# Minibinder substitutions against a TetR/AcrR family regulator

One phenylalanine on the target lies against a cluster of binder phenylalanines, within a largely helical site that mixes nonpolar and acidic side chains. The target is a TetR/AcrR family transcriptional regulator from Undibacterium, possibly a single domain of it, and the binder is a three-helix, 65-residue miniprotein. All structures and binding effects described here come from computation, not from experiment.

Target: MTQTEKHLGRTSKRDLLLDVATDIVARQGLAHLTINALVQESGISKAGVIYHFKTRDDLVAALVERIIEQFDVMQRNRHSQDTNPSVKSTLTELCNDAFDMSDSQRQFLTNMLAAASLYPQLIGPVQKMYGAVYQHMHASGQHGGKAMLLAAAFDGMTLLELLNFYQFTPEQRQSLRSAFEKAISEMPE

Starting binder: MLFAFRYAFRQFSSSNPEERNRLRRRKLRRVRRARREGGSAEELLEILVDFLREFFEMVDEFLRR

Folding the sequences together gives this model.
Amino acid sequence: MTQTEKHLGRTSKRDLLLDVATDIVARQGLAHLTINALVQESGISKAGVIYHFKTRDDLVAALVERIIEQFDVMQRNRHSQDTNPSVKSTLTELCNDAFDMSDSQRQFLTNMLAAASLYPQLIGPVQKMYGAVYQHMHASGQHGGKAMLLAAAFDGMTLLELLNFYQFTPEQRQSLRSAFEKAISEMPE
Amino acid sequence: MLFAFRYAFRQFSSSNPEERNRLRRRKLRRVRRARREGGSAEELLEILVDFLREFFEMVDEFLRR
Repeated sequence: MTQTEKHLGRTSKRDLLLDVATDIVARQGLAHLTINALVQESGISKAGVIYHFKTRDDLVAALVERIIEQFDVMQRNRHSQDTNPSVKSTLTELCNDAFDMSDSQRQFLTNMLAAASLYPQLIGPVQKMYGAVYQHMHASGQHGGKAMLLAAAFDGMTLLELLNFYQFTPEQRQSLRSAFEKAISEMPE
Repeated sequence: MLFAFRYAFRQFSSSNPEERNRLRRRKLRRVRRARREGGSAEELLEILVDFLREFFEMVDEFLRR
């Protein structure tokens, strides 16, 4: 395999193993992330796994690096307005991102947040961030209640799928998208 | 990823792309250095937690105005 083949978008075994590792952490917690668990869940031989990650520490390091490198995948590399975007425009962009994003990208980002939230040191900062977000929406004008309703609904959909309590069909996702788009279009600004 | 995080990220990053990028680059350098020096899983995870904490604090300050 050459660097050119990797740049042409082929998924490497290393990336596949990291995807499996992310799923193990999200579903079962970091304590369950071991080389043997990765072997069992990936279907790749122990020798193949150890070729990429010699120790659990190597595996965790690669996962951490990937998380930080992928941090801005939601941002898109395009010209920023450098303005204070409205609540409506932000909801519109997040709705489009949520429904235009591939299932694999969505699952990866959802799993990363779930894994990060298992650390007690993050509980306070996460609570502060949620408070800031919902207070910002509440203060945004006469339709702050609708903004908060839509935000809570988005989170509910995500949690249902993350916890594997329900997986929406393509038809259901289209119905949800239409409902979100209609509700957002009715907002001022 | 949960909506509140995505909302905060979008709002902050539109107004503060350089601060976001500087934080990301600084933490990547720390992770890469720790890997080269044989850092434990616990040390590597501390860098991730510190990255997320700093980001959440920056967003909180930004959204409070």

Each design is compared with its parent, the best design up to that point.

## 1. A41I

Binder Ala41, in helix 3, rests against target Asp57 and Val60 and makes a backbone hydrogen bond to Asp57. Isoleucine here is predicted to diminish binding. No reliable complex emerges, so its contacts are unknown, but a branched side chain may be too bulky for so close an approach.

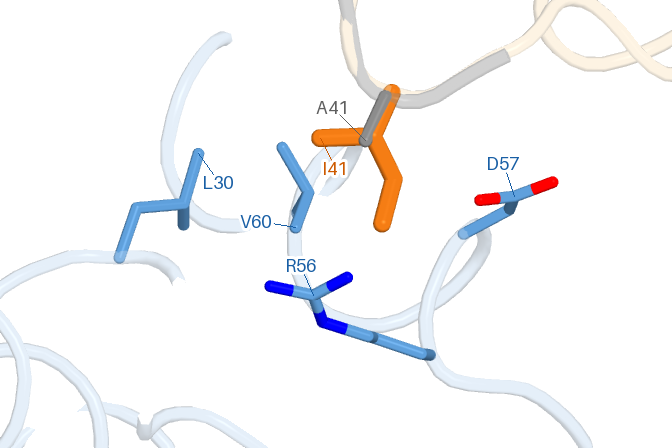
A41I near target Leu30, Arg56, Asp57 and Val60, with the old side chain gray, the new one orange and target residues blue. These views use one predicted model apiece and draw its polar contacts as dashes; only those that persist from model to model count as bonds in the text.

## 2. F3L/F9L/L28Y

In helix 1, binder Phe3 sits among target Leu91, Leu94, Met137, Ala151 and Phe154, while Phe9 meets target Phe71, Asp72, Met74 and Gln75. Binder Leu28, in helix 2, touches target Glu65, Ile68 and Glu69. The combination is computed to be unfavorable, and the binder's placement becomes uncertain. Smaller leucines may underfill the aromatic sites, although the tyrosine could also contribute.

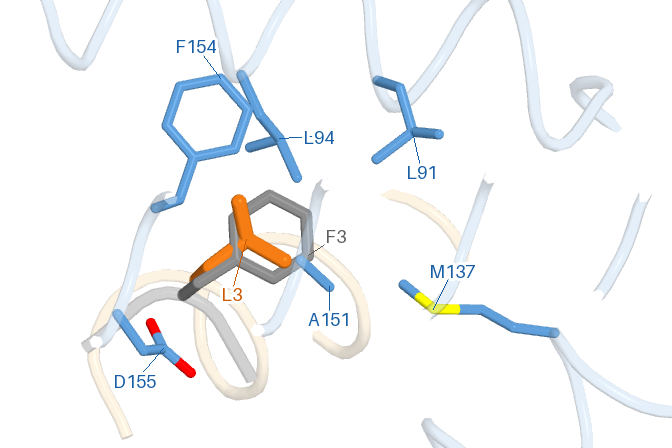
F3L with target Leu91, Leu94, Met137, Ala151, Phe154 and Asp155.

## 3. L2Y

Binder Leu2, early in helix 1, contacts target Leu113 and Thr158. Predicted binding is essentially unchanged with tyrosine. The ring lies against target Met101, Leu109 and Thr158, and its backbone hydrogen-bonds to Asp155. Elsewhere, binder Ser13 and Arg20 gain hydrogen bonds to target Gln75. The site appears to have room for a ring without rewarding it.

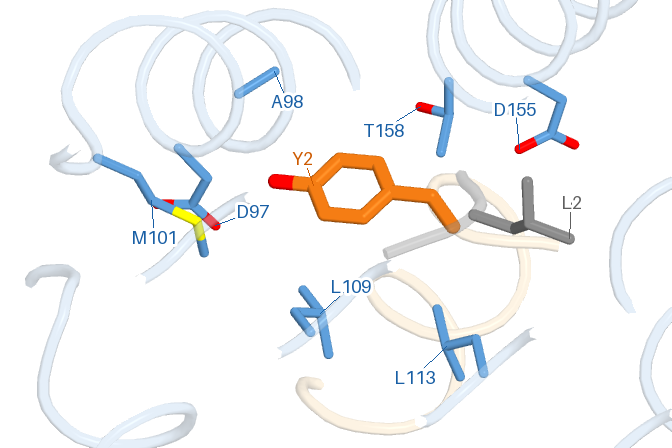
L2Y with target Met101, Leu109, Leu113, Asp155 and Thr158 among the surrounding residues.

## 4. Y7F/L28K/L44V

Binder Tyr7, in helix 1, hydrogen-bonds to target His136 and lies among Val87, Thr90, Leu94, Val133 and Met137. Binder Leu28 covers target Ile68 and nearby glutamates, and Leu44, in helix 3, touches target Ala61. Together the substitutions are predicted to diminish binding, leaving no dependable model of the complex. Losing the tyrosine hydroxyl or reducing nonpolar coverage at the other positions could be responsible.

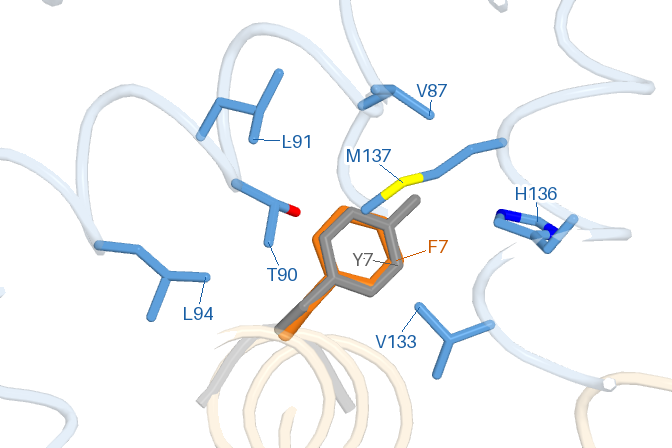
Y7F with target Val87, Thr90, Leu91, Leu94, Val133, His136 and Met137.

## 5. L63K

Near the end of helix 3, binder Leu63 lies on target Ala132, Val133 and His136. Lysine is computed to be unfavorable. The binder cannot be placed with confidence, perhaps because this mostly nonpolar patch offers no acidic partner for the charge.

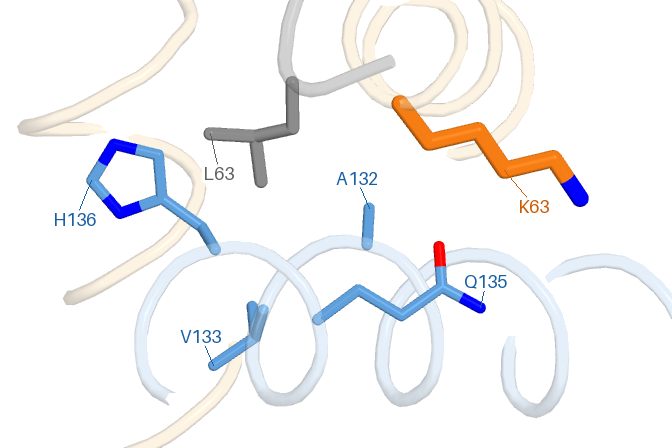
L63K beside target Ala132, Val133, Gln135 and His136.

## 6. F5R/R6K/R10A

These positions all lie in helix 1. Binder Phe5 contacts target Phe71, Leu113 and Met129, Arg6 hydrogen-bonds to the backbone of target Leu94, and Arg10 forms a salt bridge with target Glu93. The set is predicted to diminish binding and yields no well-defined complex. It puts a charge among nonpolar side chains while removing a salt bridge, and either could be costly.

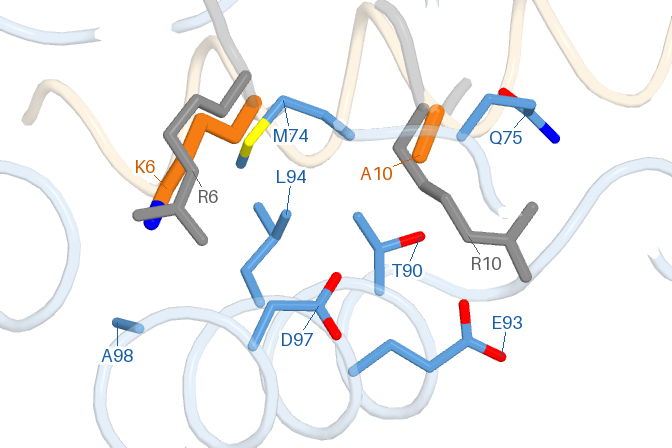
R6K and R10A, superimposed on the parent's pose, near target Gln75, Thr90, Glu93, Leu94 and Asp97.

## 7. A4K/F5Y/F51L

Binder Ala4, in helix 1, fits against target Tyr130 and Val133. Its neighbor Phe5 meets target Phe71, Leu113 and Met129, and binder Phe51, in helix 3, touches target Ile68 and Phe71. This design is computed to be strongly unfavorable, with no trustworthy placement. Lysine may crowd the alanine site, but the added hydroxyl and the lost ring could also disturb packing around target Phe71.

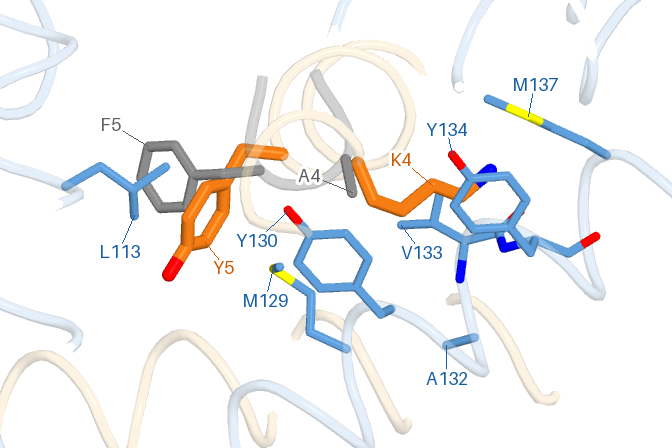
F5Y and A4K, superimposed on the parent's pose, near target Leu113, Met129, Tyr130 and Val133.

## 8. L44F

Binder Leu44, in helix 3, touches only Ala61 of the target. Phenylalanine is predicted to boost binding greatly, and this design becomes the parent. The ring keeps that contact and extends to target Val64, although binder Val49 loses target Gln121. The larger side chain probably covers nonpolar surface that leucine leaves open.

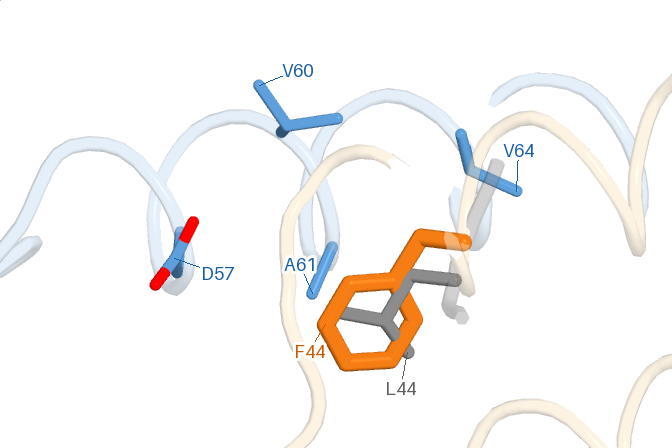
L44F with target Asp57, Val60, Ala61 and Val64.

## 9. L2Y

In the Phe44 parent, binder Leu2 contacts target Leu109 and Thr158. Tyrosine makes little difference to computed binding. It keeps both partners and adds target Met101, while binder Met1, Phe5 and Val49 pick up contacts elsewhere. As in design 3, extra contact around this position does not translate into a predicted gain.

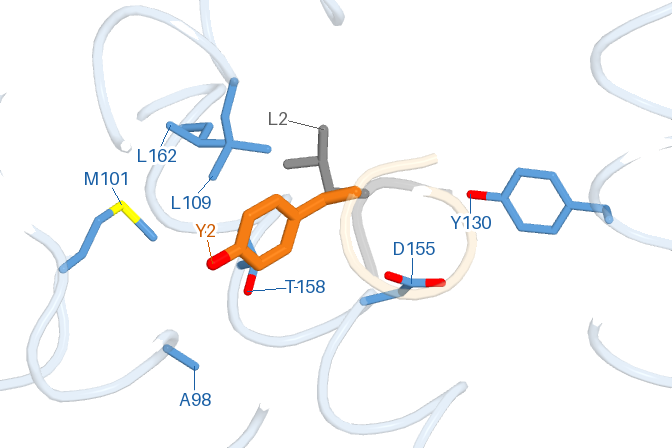
L2Y with target Met101, Leu109, Tyr130, Asp155 and Thr158 among its neighbors.

## 10. R24K/L45I/D60A

Binder Arg24, in helix 2, touches target Ile68. In helix 3, binder Leu45 meets target Leu30, Val60 and Tyr119, and Asp60 touches target Ala132. The net predicted effect is neutral, so the parent stays. Lys24 adds a salt bridge to target Asp72 and a hydrogen bond to the Glu69 backbone, Ile45 keeps leucine's partners, and Ala60 lies against target Lys128. These gains may be offset as binder Gln11 loses its hydrogen bond to the target Pro85 backbone and binder Lys27 leaves target Ile68.

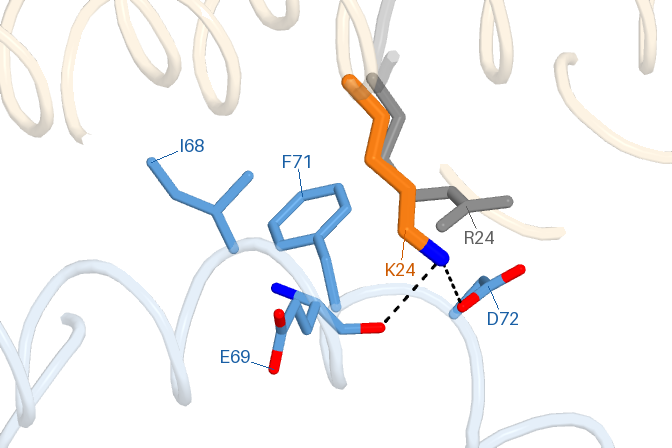
R24K with target Ile68, Glu69, Phe71 and Asp72.

## 11. F3N/A4R/F44M

Binder Phe3 occupies the nonpolar pocket around target Leu91 and Phe154, with a backbone hydrogen bond to Asp155. Binder Ala4 meets target Tyr130 and Val133, and Phe44 covers target Ala61 and Val64. The substitutions are predicted to diminish binding sharply. Neither Asn3 nor Arg4 holds a stable contact, and binder Tyr7 loses target Val133 and His136. Met44 keeps both partners, suggesting that the main problem is polar side chains dislodging the start of helix 1.

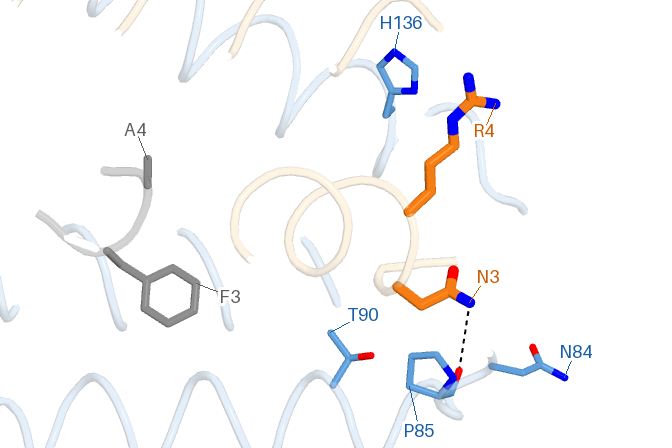
F3N and A4R, with the parent binder superimposed on the new pose, near target Asn84, Pro85, Thr90 and His136.

## 12. L63F

Binder Leu63 rests on target Ala132, Val133 and His136. With phenylalanine, computed binding stays about level. The ring retains Ala132 and His136 but not Val133, and binder Arg20 loses a salt bridge to target Asp72. Taken with design 5, this suggests that nonpolar character matters more here than exact shape.

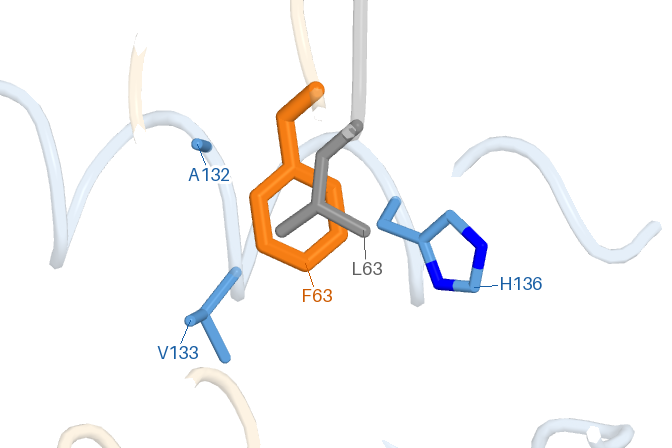
L63F against target Ala132, Val133 and His136.

## 13. R10K/Q11E/L28S

Binder Arg10 pairs with target Glu93, Gln11 hydrogen-bonds to target Thr90 and the Pro85 backbone, and Leu28 contacts target Glu65, Ile68 and Glu69. The combination is computed to be highly unfavorable, and the binder finds no convincing position. Serine would cover less of target Ile68, and the helix 1 substitutions could weaken polar contacts, but their effects cannot be separated.

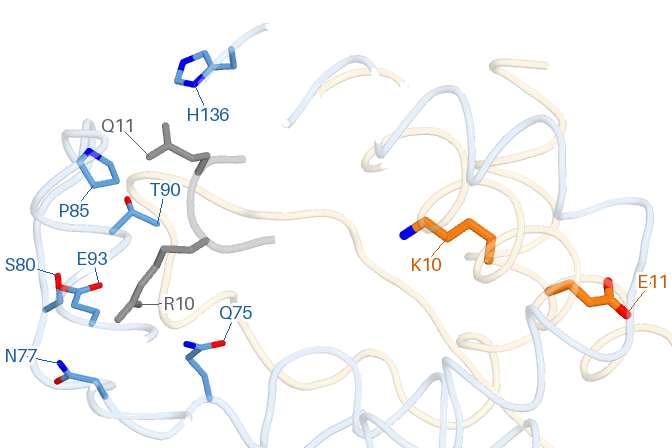
R10K and Q11E, superimposed on the parent's pose, near target Pro85, Thr90, Glu93 and His136.

## 14. R20Y/R24K/D60A

Binder Arg20, in helix 2, touches target Phe71 and forms a salt bridge with Asp72. Binder Arg24 meets target Ile68, and Asp60 meets target Ala132. This set is predicted to boost binding and is carried forward.

Tyr20 lies against target Phe71 and hydrogen-bonds to Asp72, while Lys24 bridges to Asp72 and bonds to the Glu69 backbone. Ala60 contacts target Lys128, and binder Val49 and Leu52 gain target Gln121 and Phe71, respectively. Tyrosine plausibly suits this mixed aromatic and acidic surface. Design 10 shares R24K/D60A without a gain, which points toward R20Y, but it also carries L45I, so the credit remains uncertain.

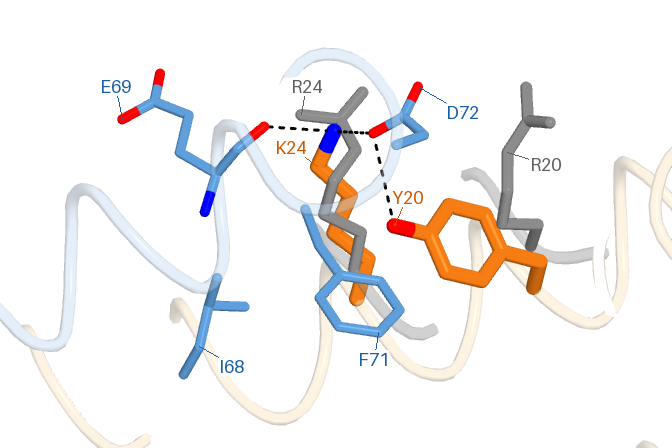
R24K and R20Y with target Ile68, Glu69, Phe71 and Asp72.

## 15. L2G/Q11E/L45V

In the new parent, binder Leu2 touches target Leu109 and Thr158 and makes a backbone hydrogen bond to Tyr130. Binder Gln11 bonds to target Thr90, and Leu45 contacts target Leu30 and Val60. Predicted binding hardly moves, and the parent is kept. Gly2 only grazes the target, Glu11 has no persistent partner, and Val45 meets target Leu30 and Tyr119. The lost contacts appear dispensable here, so Q11E alone may not explain design 13.

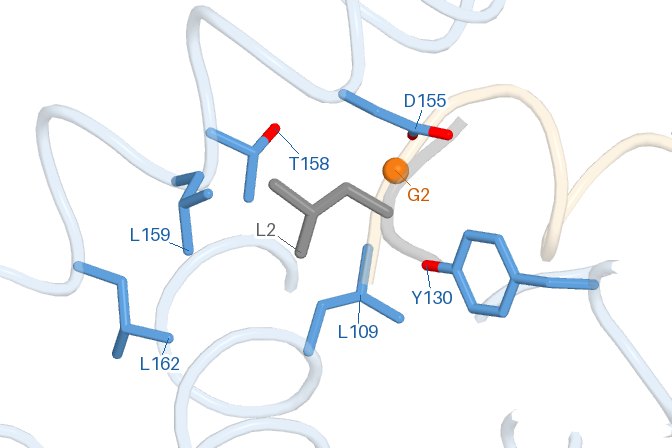
L2G near target Leu109, Tyr130, Asp155, Thr158, Leu159 and Leu162.

## 16. R64E

Binder Arg64, at the end of helix 3, only brushes target Ala132. Reversing its charge is computed to be about neutral. Glu64 makes slight contact with target Lys128 and Ala132 but no salt bridge, consistent with a peripheral position.

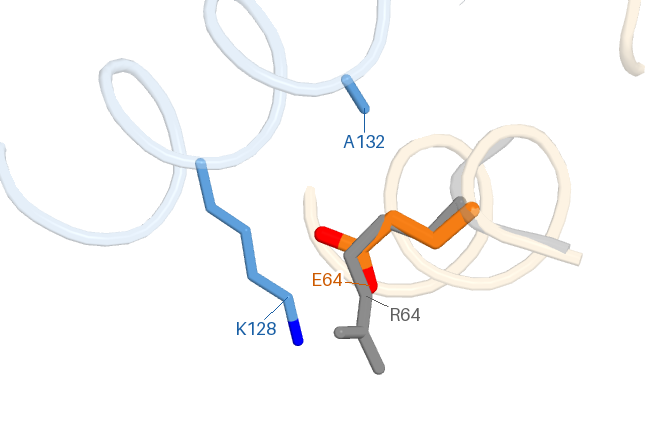
R64E near target Lys128 and Ala132.

## What the predictions favor at this target

Design 14 is the best overall, carrying R20Y/R24K/L44F/D60A. Its interface is modelled with confidence, and it is predicted to bind far better than the starting design.

Final binder: MLFAFRYAFRQFSSSNPEEYNRLKRRKLRRVRRARREGGSAEEFLEILVDFLREFFEMVAEFLRR

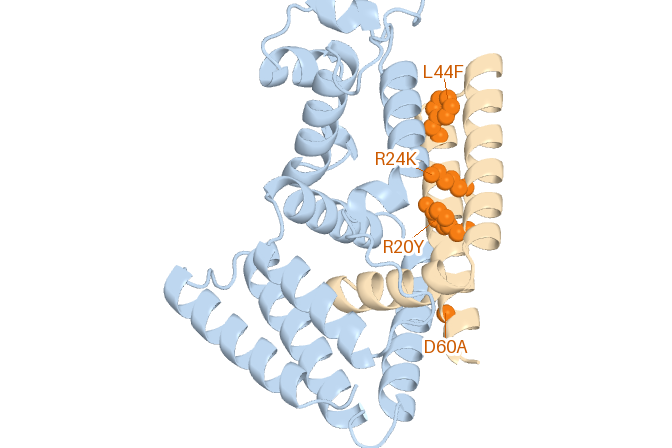
The final complex, with the target pale blue, the binder pale orange and side chains that differ from the start as orange spheres.

The predictions favor a nonpolar core with aromatic side chains. The clearest gain comes from phenylalanine at binder position 44, over target Ala61 and Val64. Binder Phe3 fills the pocket around target Leu91 and Phe154, Tyr7 reaches target His136, and Phe5, Phe9, Phe51 and Phe55 surround target Phe71. The evidence for keeping these other rings comes from modelled contacts and combined substitutions.

Along the target's acidic edge, the best design uses hydrogen-bond donors and positive charges: binder Tyr20 and Lys24 at Asp72, Arg32 and Arg35 at Glu65, and Arg6 and Arg10 at Asp97 and Glu93. Binder position 41 favors alanine over isoleucine, and position 63 accepts leucine or phenylalanine. Positions 2, 11, 45 and 64 tolerate some variation.

The predictions argue against lysine at position 63, branched bulk at 41 and, less directly, polar or charged side chains at 3 to 5. Binder Leu28 also merits caution, since every design that replaces it fares worse, although none changes it alone.